# Side-chain swaps in a minibinder against an actinomycete ATP-binding protein

The target was an ATP-binding protein from Actinomycetes.

Target sequence: MDSVLLGGEGRASDAGAPRAAAALCGDATCIAEARRLAAGFLTRVRTEHGLPVSDRAMDVTQLVVSELVTNARKYAAGPILMDLLVAGDTVEVAVWDSDPVLPVARAADPGRVGQHGLEIVLAVVQGFEARREPVGKRVIARIALLDGQGGDASAVRT

Starting binder: MKNLKFLKEQAGDSKKSQKLALEMIQYARSNLKKILKFHEDSDDKGDDNKKEIKLLKKWIKEVDIAIKYFKKKVAQ

Predicted starting complex, target first:
Amino acid sequence: MDSVLLGGEGRASDAGAPRAAAALCGDATCIAEARRLAAGFLTRVRTEHGLPVSDRAMDVTQLVVSELVTNARKYAAGPILMDLLVAGDTVEVAVWDSDPVLPVARAADPGRVGQHGLEIVLAVVQGFEARREPVGKRVIARIALLDGQGGDASAVRT
Amino acid sequence: MKNLKFLKEQAGDSKKSQKLALEMIQYARSNLKKILKFHEDSDDKGDDNKKEIKLLKKWIKEVDIAIKYFKKKVAQ
């Protein structure tokens, strides 16, 4: 039944925190797939791990996943890797793609066209990090699981 | 390889995910080679350009190790 999946959770038990990872092939449905995976993950965190996940966190995480995957598809060729991890009071969404150009560099563009998704993400998350890797880049967003954690000045900007 | 550990964690254990990770890594290698060629062909002899060339060569080696790993996983 789910014993094989719990074995996957046991695989993730190296840290003990709930985690899910997926590779997205980048076709026309990958954004919807990413949202479904995020919603399913947080549902399992709520129901199987007994951790509090607000309705706002469910919605914000899906929005953030949608914006980050959209950005990756816009600029990078090939598949996208997505990782979701509960870390303390937050869920971390990591999106990894093959394009090394950081979204912060593009957000400095005065044209603003590429900025709408990033501005939305920065307004709703508790932390945001983008870094160039030997394989493309990783973009990490941290979203509060509980209400009352509105985007305050404690978010890591640098 | 710290980079390989991150890629293993992100790709998970499914064959489909490992094939997709391999494809993504191959695109990333292609991007690194293009960027390396740009810097090597540049007239800029500055230290920043030289440091970037060295970093890119190191990263291509790391990416090649990752490609070898995932090719074996997919073939199994």

All structures and binding changes were computed rather than measured, with outcomes reflecting how a structure prediction model scored each interface.

## 1. Methionine 24 to tyrosine

Swapping methionine 24 to tyrosine, in the binder's second helix, left predicted binding essentially unchanged. Methionine lay against target Pro79, Leu81, Trp96, Asp97 and Ser98. Tyrosine kept these neighbours, reached target Val135 and hydrogen-bonded to the backbones of Asp97 and Val135. However, binder Leu7 lost contact with target Trp96, and binder Ile25 with target Val135, which may have offset the gains. The starting design remained the current lead.

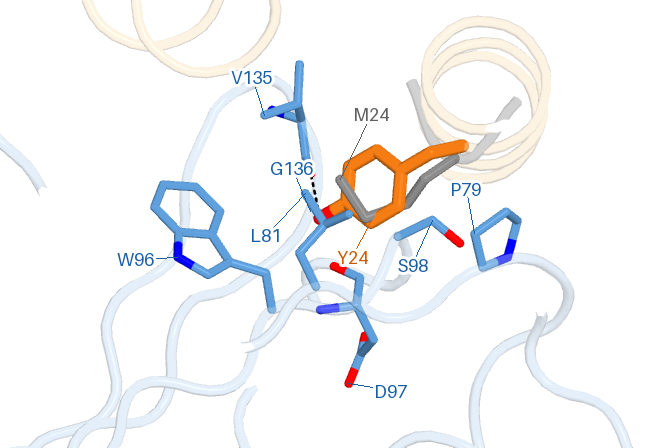
Methionine 24 (gray) to tyrosine (orange), with target residues in blue, including Trp96, Asp97 and Val135. Throughout, dashed lines are the polar contacts of just the one model drawn; only those that persist from model to model count as bonds in the text.

## 2. Asparagine 3 to alanine

The design with asparagine 3 changed to alanine scored about level with the current lead. In the first helix, asparagine had rested on target Pro134, whereas alanine met Trp96 and Val135. Binder Met24 also gained target Val135, while binder Leu7 lost target Trp96. The contacts seem to have been rearranged without net benefit, and the swap was dropped.

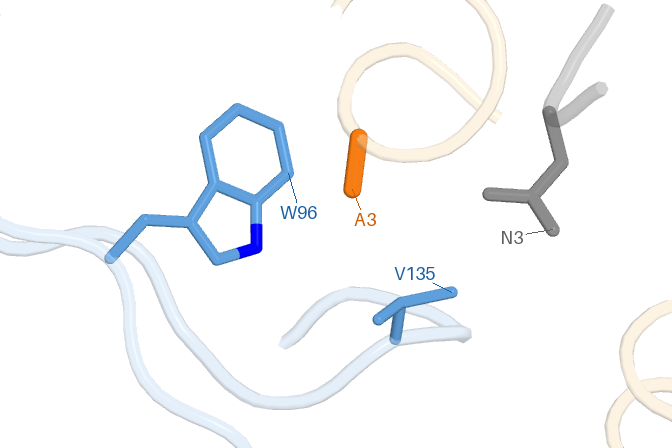
Asparagine 3 to alanine beside target Trp96 and Val135, with the old binder laid onto the new pose.

## 3. Glutamate 62 to leucine

Changing glutamate 62 to leucine made a far poorer predicted binder. The glutamate, in the third helix, only grazed target Pro134, and the variant could not be placed reliably on the target. So slight a contact does not explain so large a loss. Glu62 stayed.

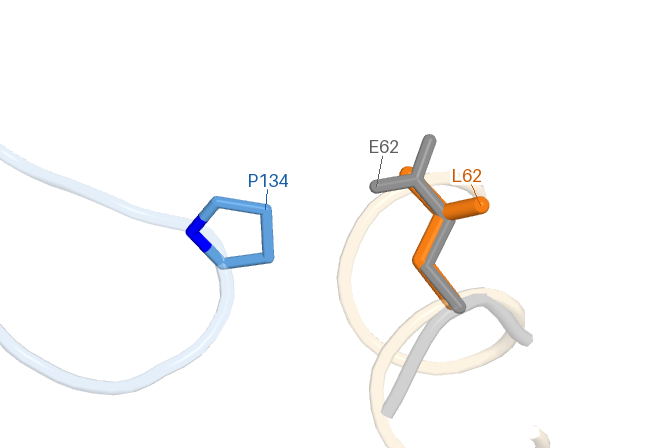
Glutamate 62 to leucine near target Pro134, with the variant laid onto the earlier design's pose.

## 4. Leucine 32 to phenylalanine

Swapping leucine 32 to phenylalanine reduced predicted binding and was not kept. This second-helix leucine made only marginal contact with target Pro134, and the phenylalanine design had no dependable bound arrangement. A larger, rigid ring may have been hard to accommodate, though no contact established that.

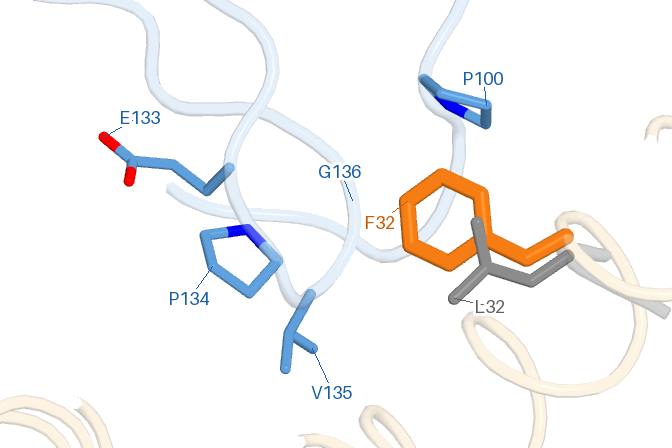
Leucine 32 to phenylalanine, with target Pro100 and the stretch from Glu133 to Gly136.

## 5. Glutamate 62 to histidine

With glutamate 62 changed to histidine, the design scored below the current lead. Its placement was uncertain, leaving nothing to compare with glutamate's faint contact at target Pro134. Both histidine and leucine removed a negative charge, so that charge may have mattered, perhaps within the binder itself. Glutamate was again retained.

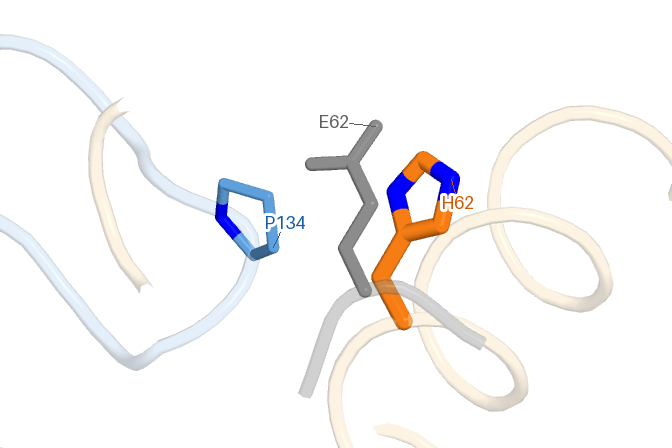
Glutamate 62 to histidine beside target Pro134.

## 6. Isoleucine 35 to leucine

Changing isoleucine 35 to leucine improved predicted binding, and this design became the current lead. Isoleucine, in the second helix, had packed against target Pro100, while leucine only brushed Pro100 and Arg132. The contacts therefore did not account for the gain. Leucine branches farther from the backbone and generally suits helices better, which is one possible reason.

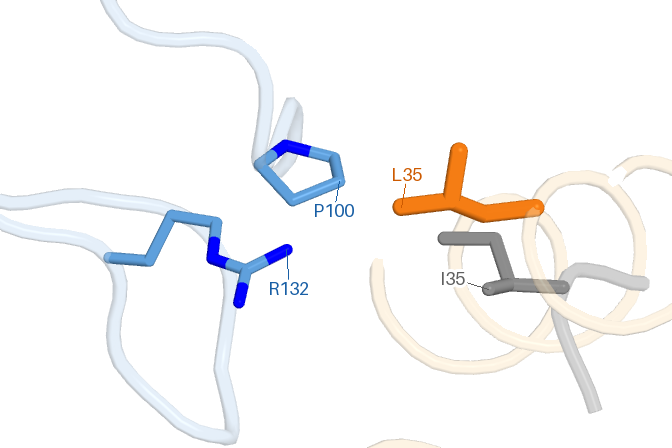
Isoleucine 35 to leucine, with target Pro100 and Arg132.

## 7. Alanine 28 to glutamate

The swap of alanine 28 to glutamate was expected to hurt binding greatly. Alanine's methyl group, on the second helix, sat against target Ser98 and Val135, and the variant gave no trustworthy pose. A long, charged side chain probably lacked both room and access to water there. The current lead kept Ala28.

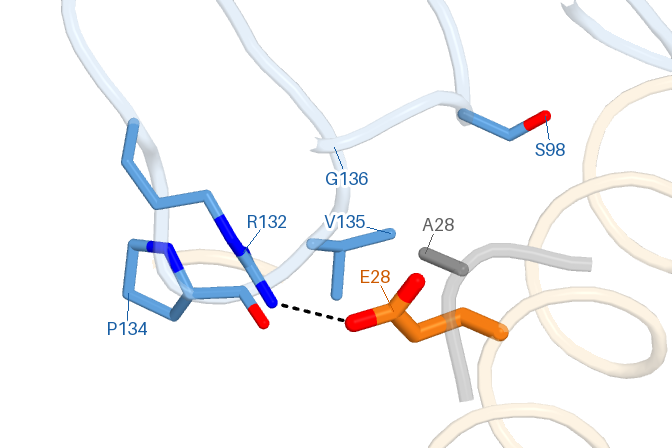
Alanine 28 to glutamate among target Ser98, Arg132, Pro134 and Val135.

## 8. Glutamine 10 to leucine

Swapping glutamine 10 to leucine made little difference to the score. In the current lead, this first-helix glutamine lightly touched target Leu6, Ala21 and Asp83. Leucine settled against target Leu81 and Asp83, but the closer packing brought no clear advantage, and the current lead stood.

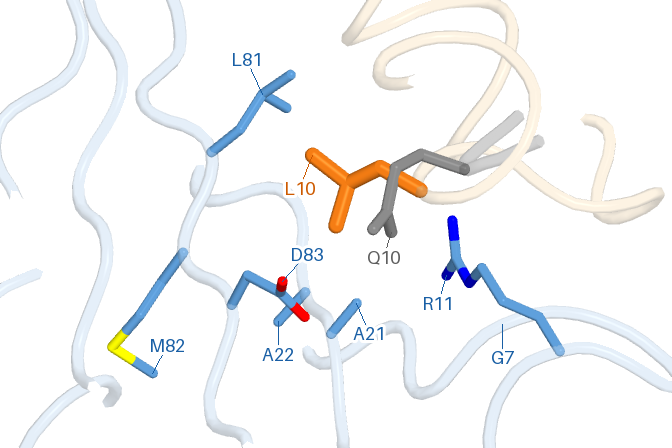
Glutamine 10 to leucine, with target residues including Ala21, Leu81 and Asp83.

## 9. Asparagine 31 to lysine

The design changing asparagine 31 to lysine was inferior by the score and was set aside. From the second helix, asparagine hydrogen-bonded to the backbone of target Ser98 and leaned on Pro100. Lysine bonded instead to the backbone of target Tyr75 and lay along Asp99 and Pro100. The short, neutral amide apparently suited this loop better than a flexible, charged chain, even though both found a hydrogen bond.

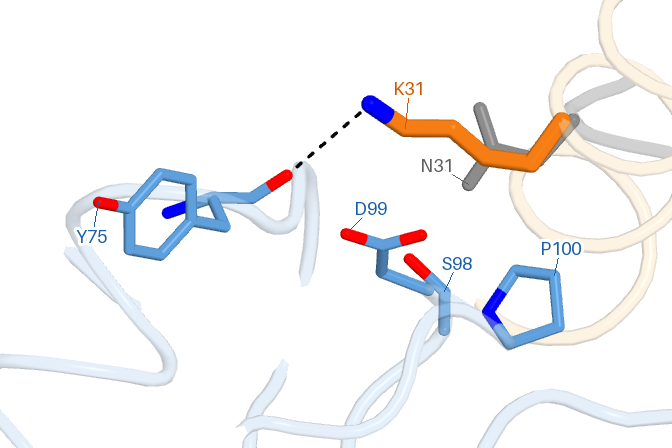
Asparagine 31 to lysine, with target Tyr75, Ser98, Asp99 and Pro100.

## 10. Alanine 28 to isoleucine

Changing alanine 28 to isoleucine sharply reduced predicted binding, so alanine stayed. It had fitted against target Ser98 and Val135, whereas the isoleucine design could not be positioned with confidence. Since a charged and a hydrophobic replacement both fared badly, size was the likeliest shared problem.

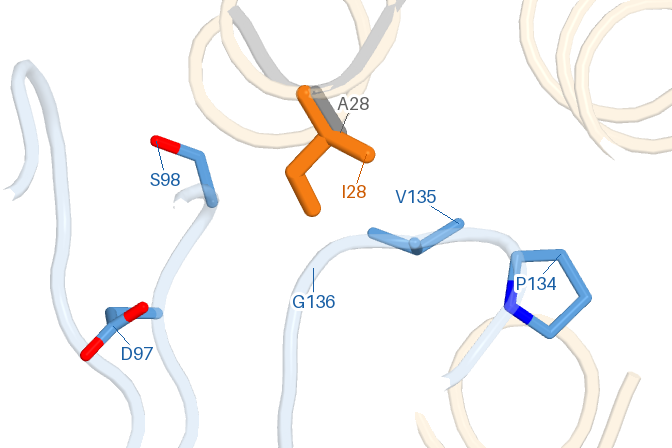
Alanine 28 to isoleucine near target Ser98 and Val135, with the variant laid onto the earlier design's pose.

## 11. Methionine 24 to tyrosine, with Leu35

Made in the current lead carrying Leu35, the swap of methionine 24 to tyrosine gave a better predicted binder and was carried forward. Methionine had contacted target Pro79, Leu81, Trp96 and Asp97. Tyrosine added Ser98 and Val135 and hydrogen-bonded to the Asp97 and Val135 backbones. Its ring can cover a hydrophobic patch while its hydroxyl satisfies backbone groups at the edge.

Binder Ile25 again lost target Val135, but binder Asn31 gained a hydrogen bond to target Ser98, and this time binder Leu7 lost no contact. These differences may explain why the same swap had been neutral in design 1.

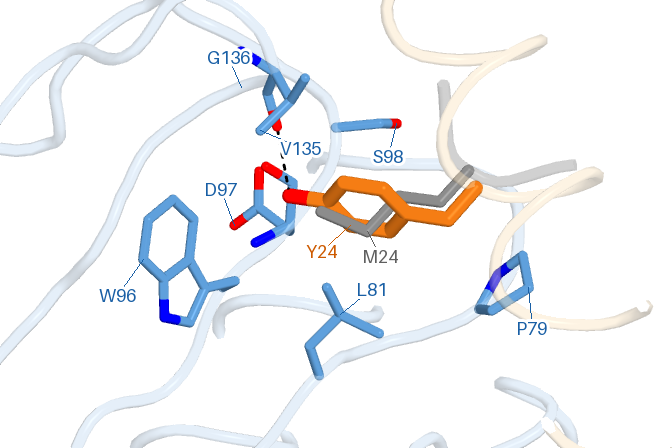
Methionine 24 to tyrosine, with target Pro79, Leu81, Trp96, Asp97, Ser98 and Val135.

## 12. Serine 17 to glutamine

Predicted binding was about the same after swapping serine 17 to glutamine. Serine, in the second helix, had no consistent contact with the target, and the longer glutamine just reached target Ala23. That touch was apparently too light to matter, and the swap was not adopted.

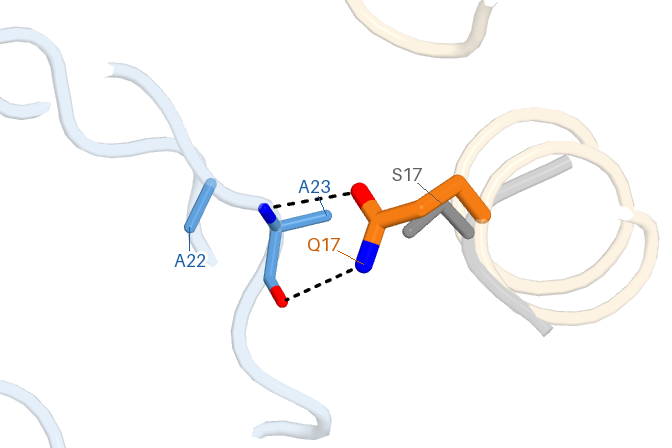
Serine 17 to glutamine near target Ala22 and Ala23.

## 13. Glutamine 10 to leucine, with Tyr24 and Leu35

With binder Tyr24 now present, changing glutamine 10 to leucine scored above the current lead. Glutamine had only skimmed target Ala21, Ala22, Leu81, Met82 and Asp83. Leucine packed against Ala21, Ala22, Ala23 and Leu81, a nonpolar strand surface that suits a hydrocarbon side chain. Binder Phe6 also gained contact with target Asp83.

In design 8, leucine had not packed on these alanines, so its benefit plausibly depended on reaching them. This design became the current lead.

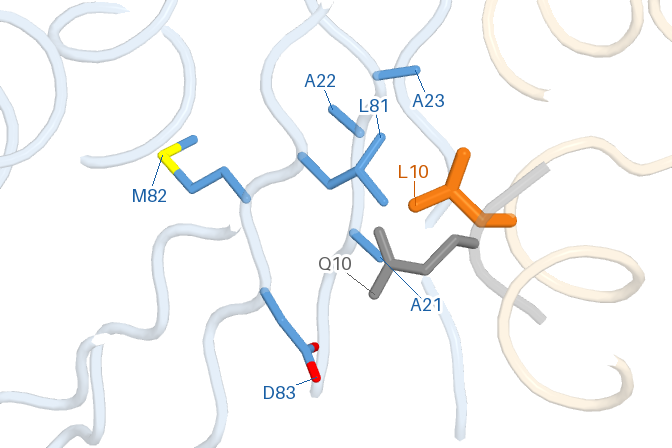
Glutamine 10 to leucine, with target Ala21 to Ala23 and Leu81 to Asp83.

## 14. Tyrosine 27 to tryptophan

Swapping tyrosine 27 to tryptophan was expected neither to help nor to hurt. The second-helix tyrosine covered target Ala77, Gly78 and Pro79. Tryptophan kept Ala77 and Gly78 but lost Pro79, while binder Leu10 picked up target Leu6. Either ring seemed able to lie over this loop, and Tyr27 was retained.

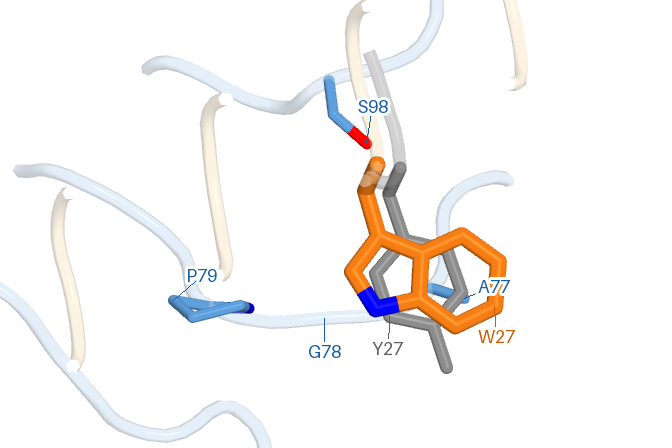
Tyrosine 27 to tryptophan, with target Ala77, Gly78, Pro79 and Ser98.

## 15. Serine 17 to glutamine, with Leu10, Tyr24 and Leu35

With binder Leu10 in place, changing serine 17 to glutamine was superior by the score, and the design became the current lead. Serine still had no stable target partner, but glutamine now packed against target Ala23 and hydrogen-bonded to its backbone. That bond had been absent in design 12. Binder Leu10, resting on the same strand, may have helped position the amide.

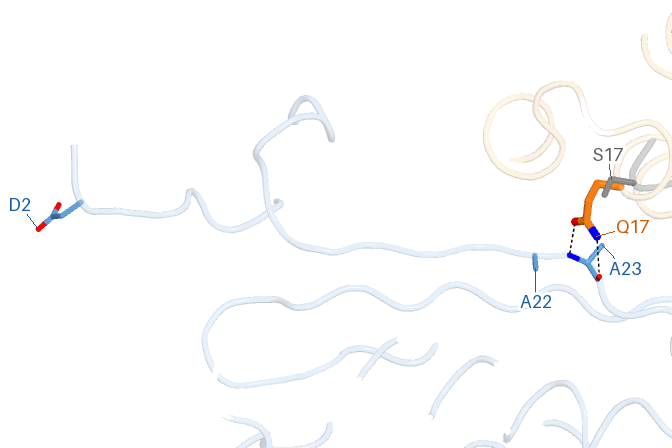
Serine 17 to glutamine, with target Asp2, Ala22 and Ala23.

## 16. Tyrosine 24 to lysine

The design changing tyrosine 24 to lysine scored far below the current lead and was discarded. Tyrosine had spanned target Pro79, Leu81, Trp96, Asp97, Ser98 and Val135, with hydrogen bonds to the backbone. No reliable complex emerged for lysine. It probably gave up the ring's packing and brought a charge to a largely nonpolar patch that had also accepted methionine.

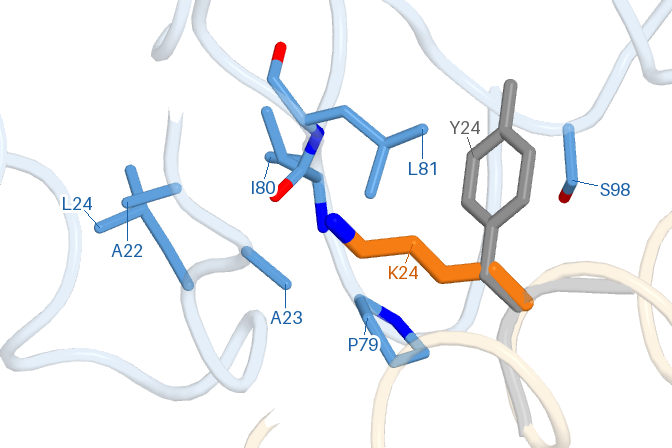
Tyrosine 24 to lysine near target Ala23, Pro79, Leu81 and Ser98, with the variant laid onto the earlier design's pose.

## The best design and what the predictions favored

Design 15 was the best overall and a far better predicted binder than the start, with a confidently modelled interface. It combined glutamine 10 to leucine, serine 17 to glutamine, methionine 24 to tyrosine and isoleucine 35 to leucine.

Final binder: MKNLKFLKELAGDSKKQQKLALEYIQYARSNLKKLLKFHEDSDDKGDDNKKEIKLLKKWIKEVDIAIKYFKKKVAQ

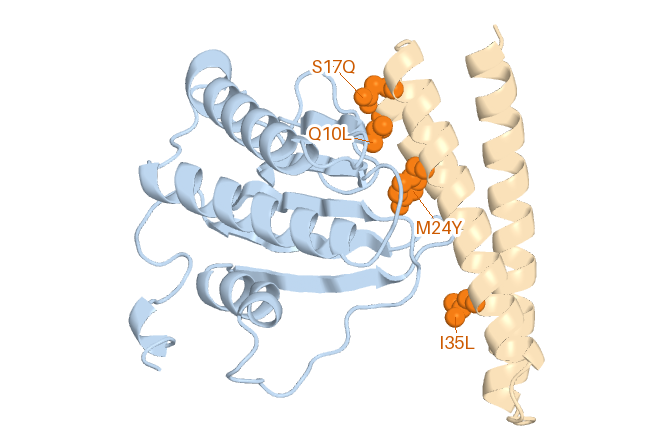
The final complex, with the target pale blue, the binder pale orange and side chains that differ from the start as orange spheres.

The predictions favored an interface centred on the binder's second helix. Position 24 did best with tyrosine, which combined packing around target Leu81 and Trp96 with backbone hydrogen bonds. Neutral amides suited positions 17 and 31, bonding to target Ala23 and Ser98 respectively. Position 28 favored a small alanine, position 27 accepted either aromatic tried, and position 35 preferred leucine for reasons the contacts left open.

On the first helix, the predictions favored a nonpolar Leu10 against the target's alanine-rich strand. On the third, binder Glu52 formed a salt bridge with target Arg132, and binder Trp59 and Val63 rested on target Pro134, although no swap tested them.

The predictions argued against bulk at binder position 28, lysine at 24 or 31, phenylalanine at 32, and leucine or histidine in place of Glu62. They favored Tyr24, Leu10 and Gln17 only once other swaps were present, so these side chains are best treated as a set, together with Leu35.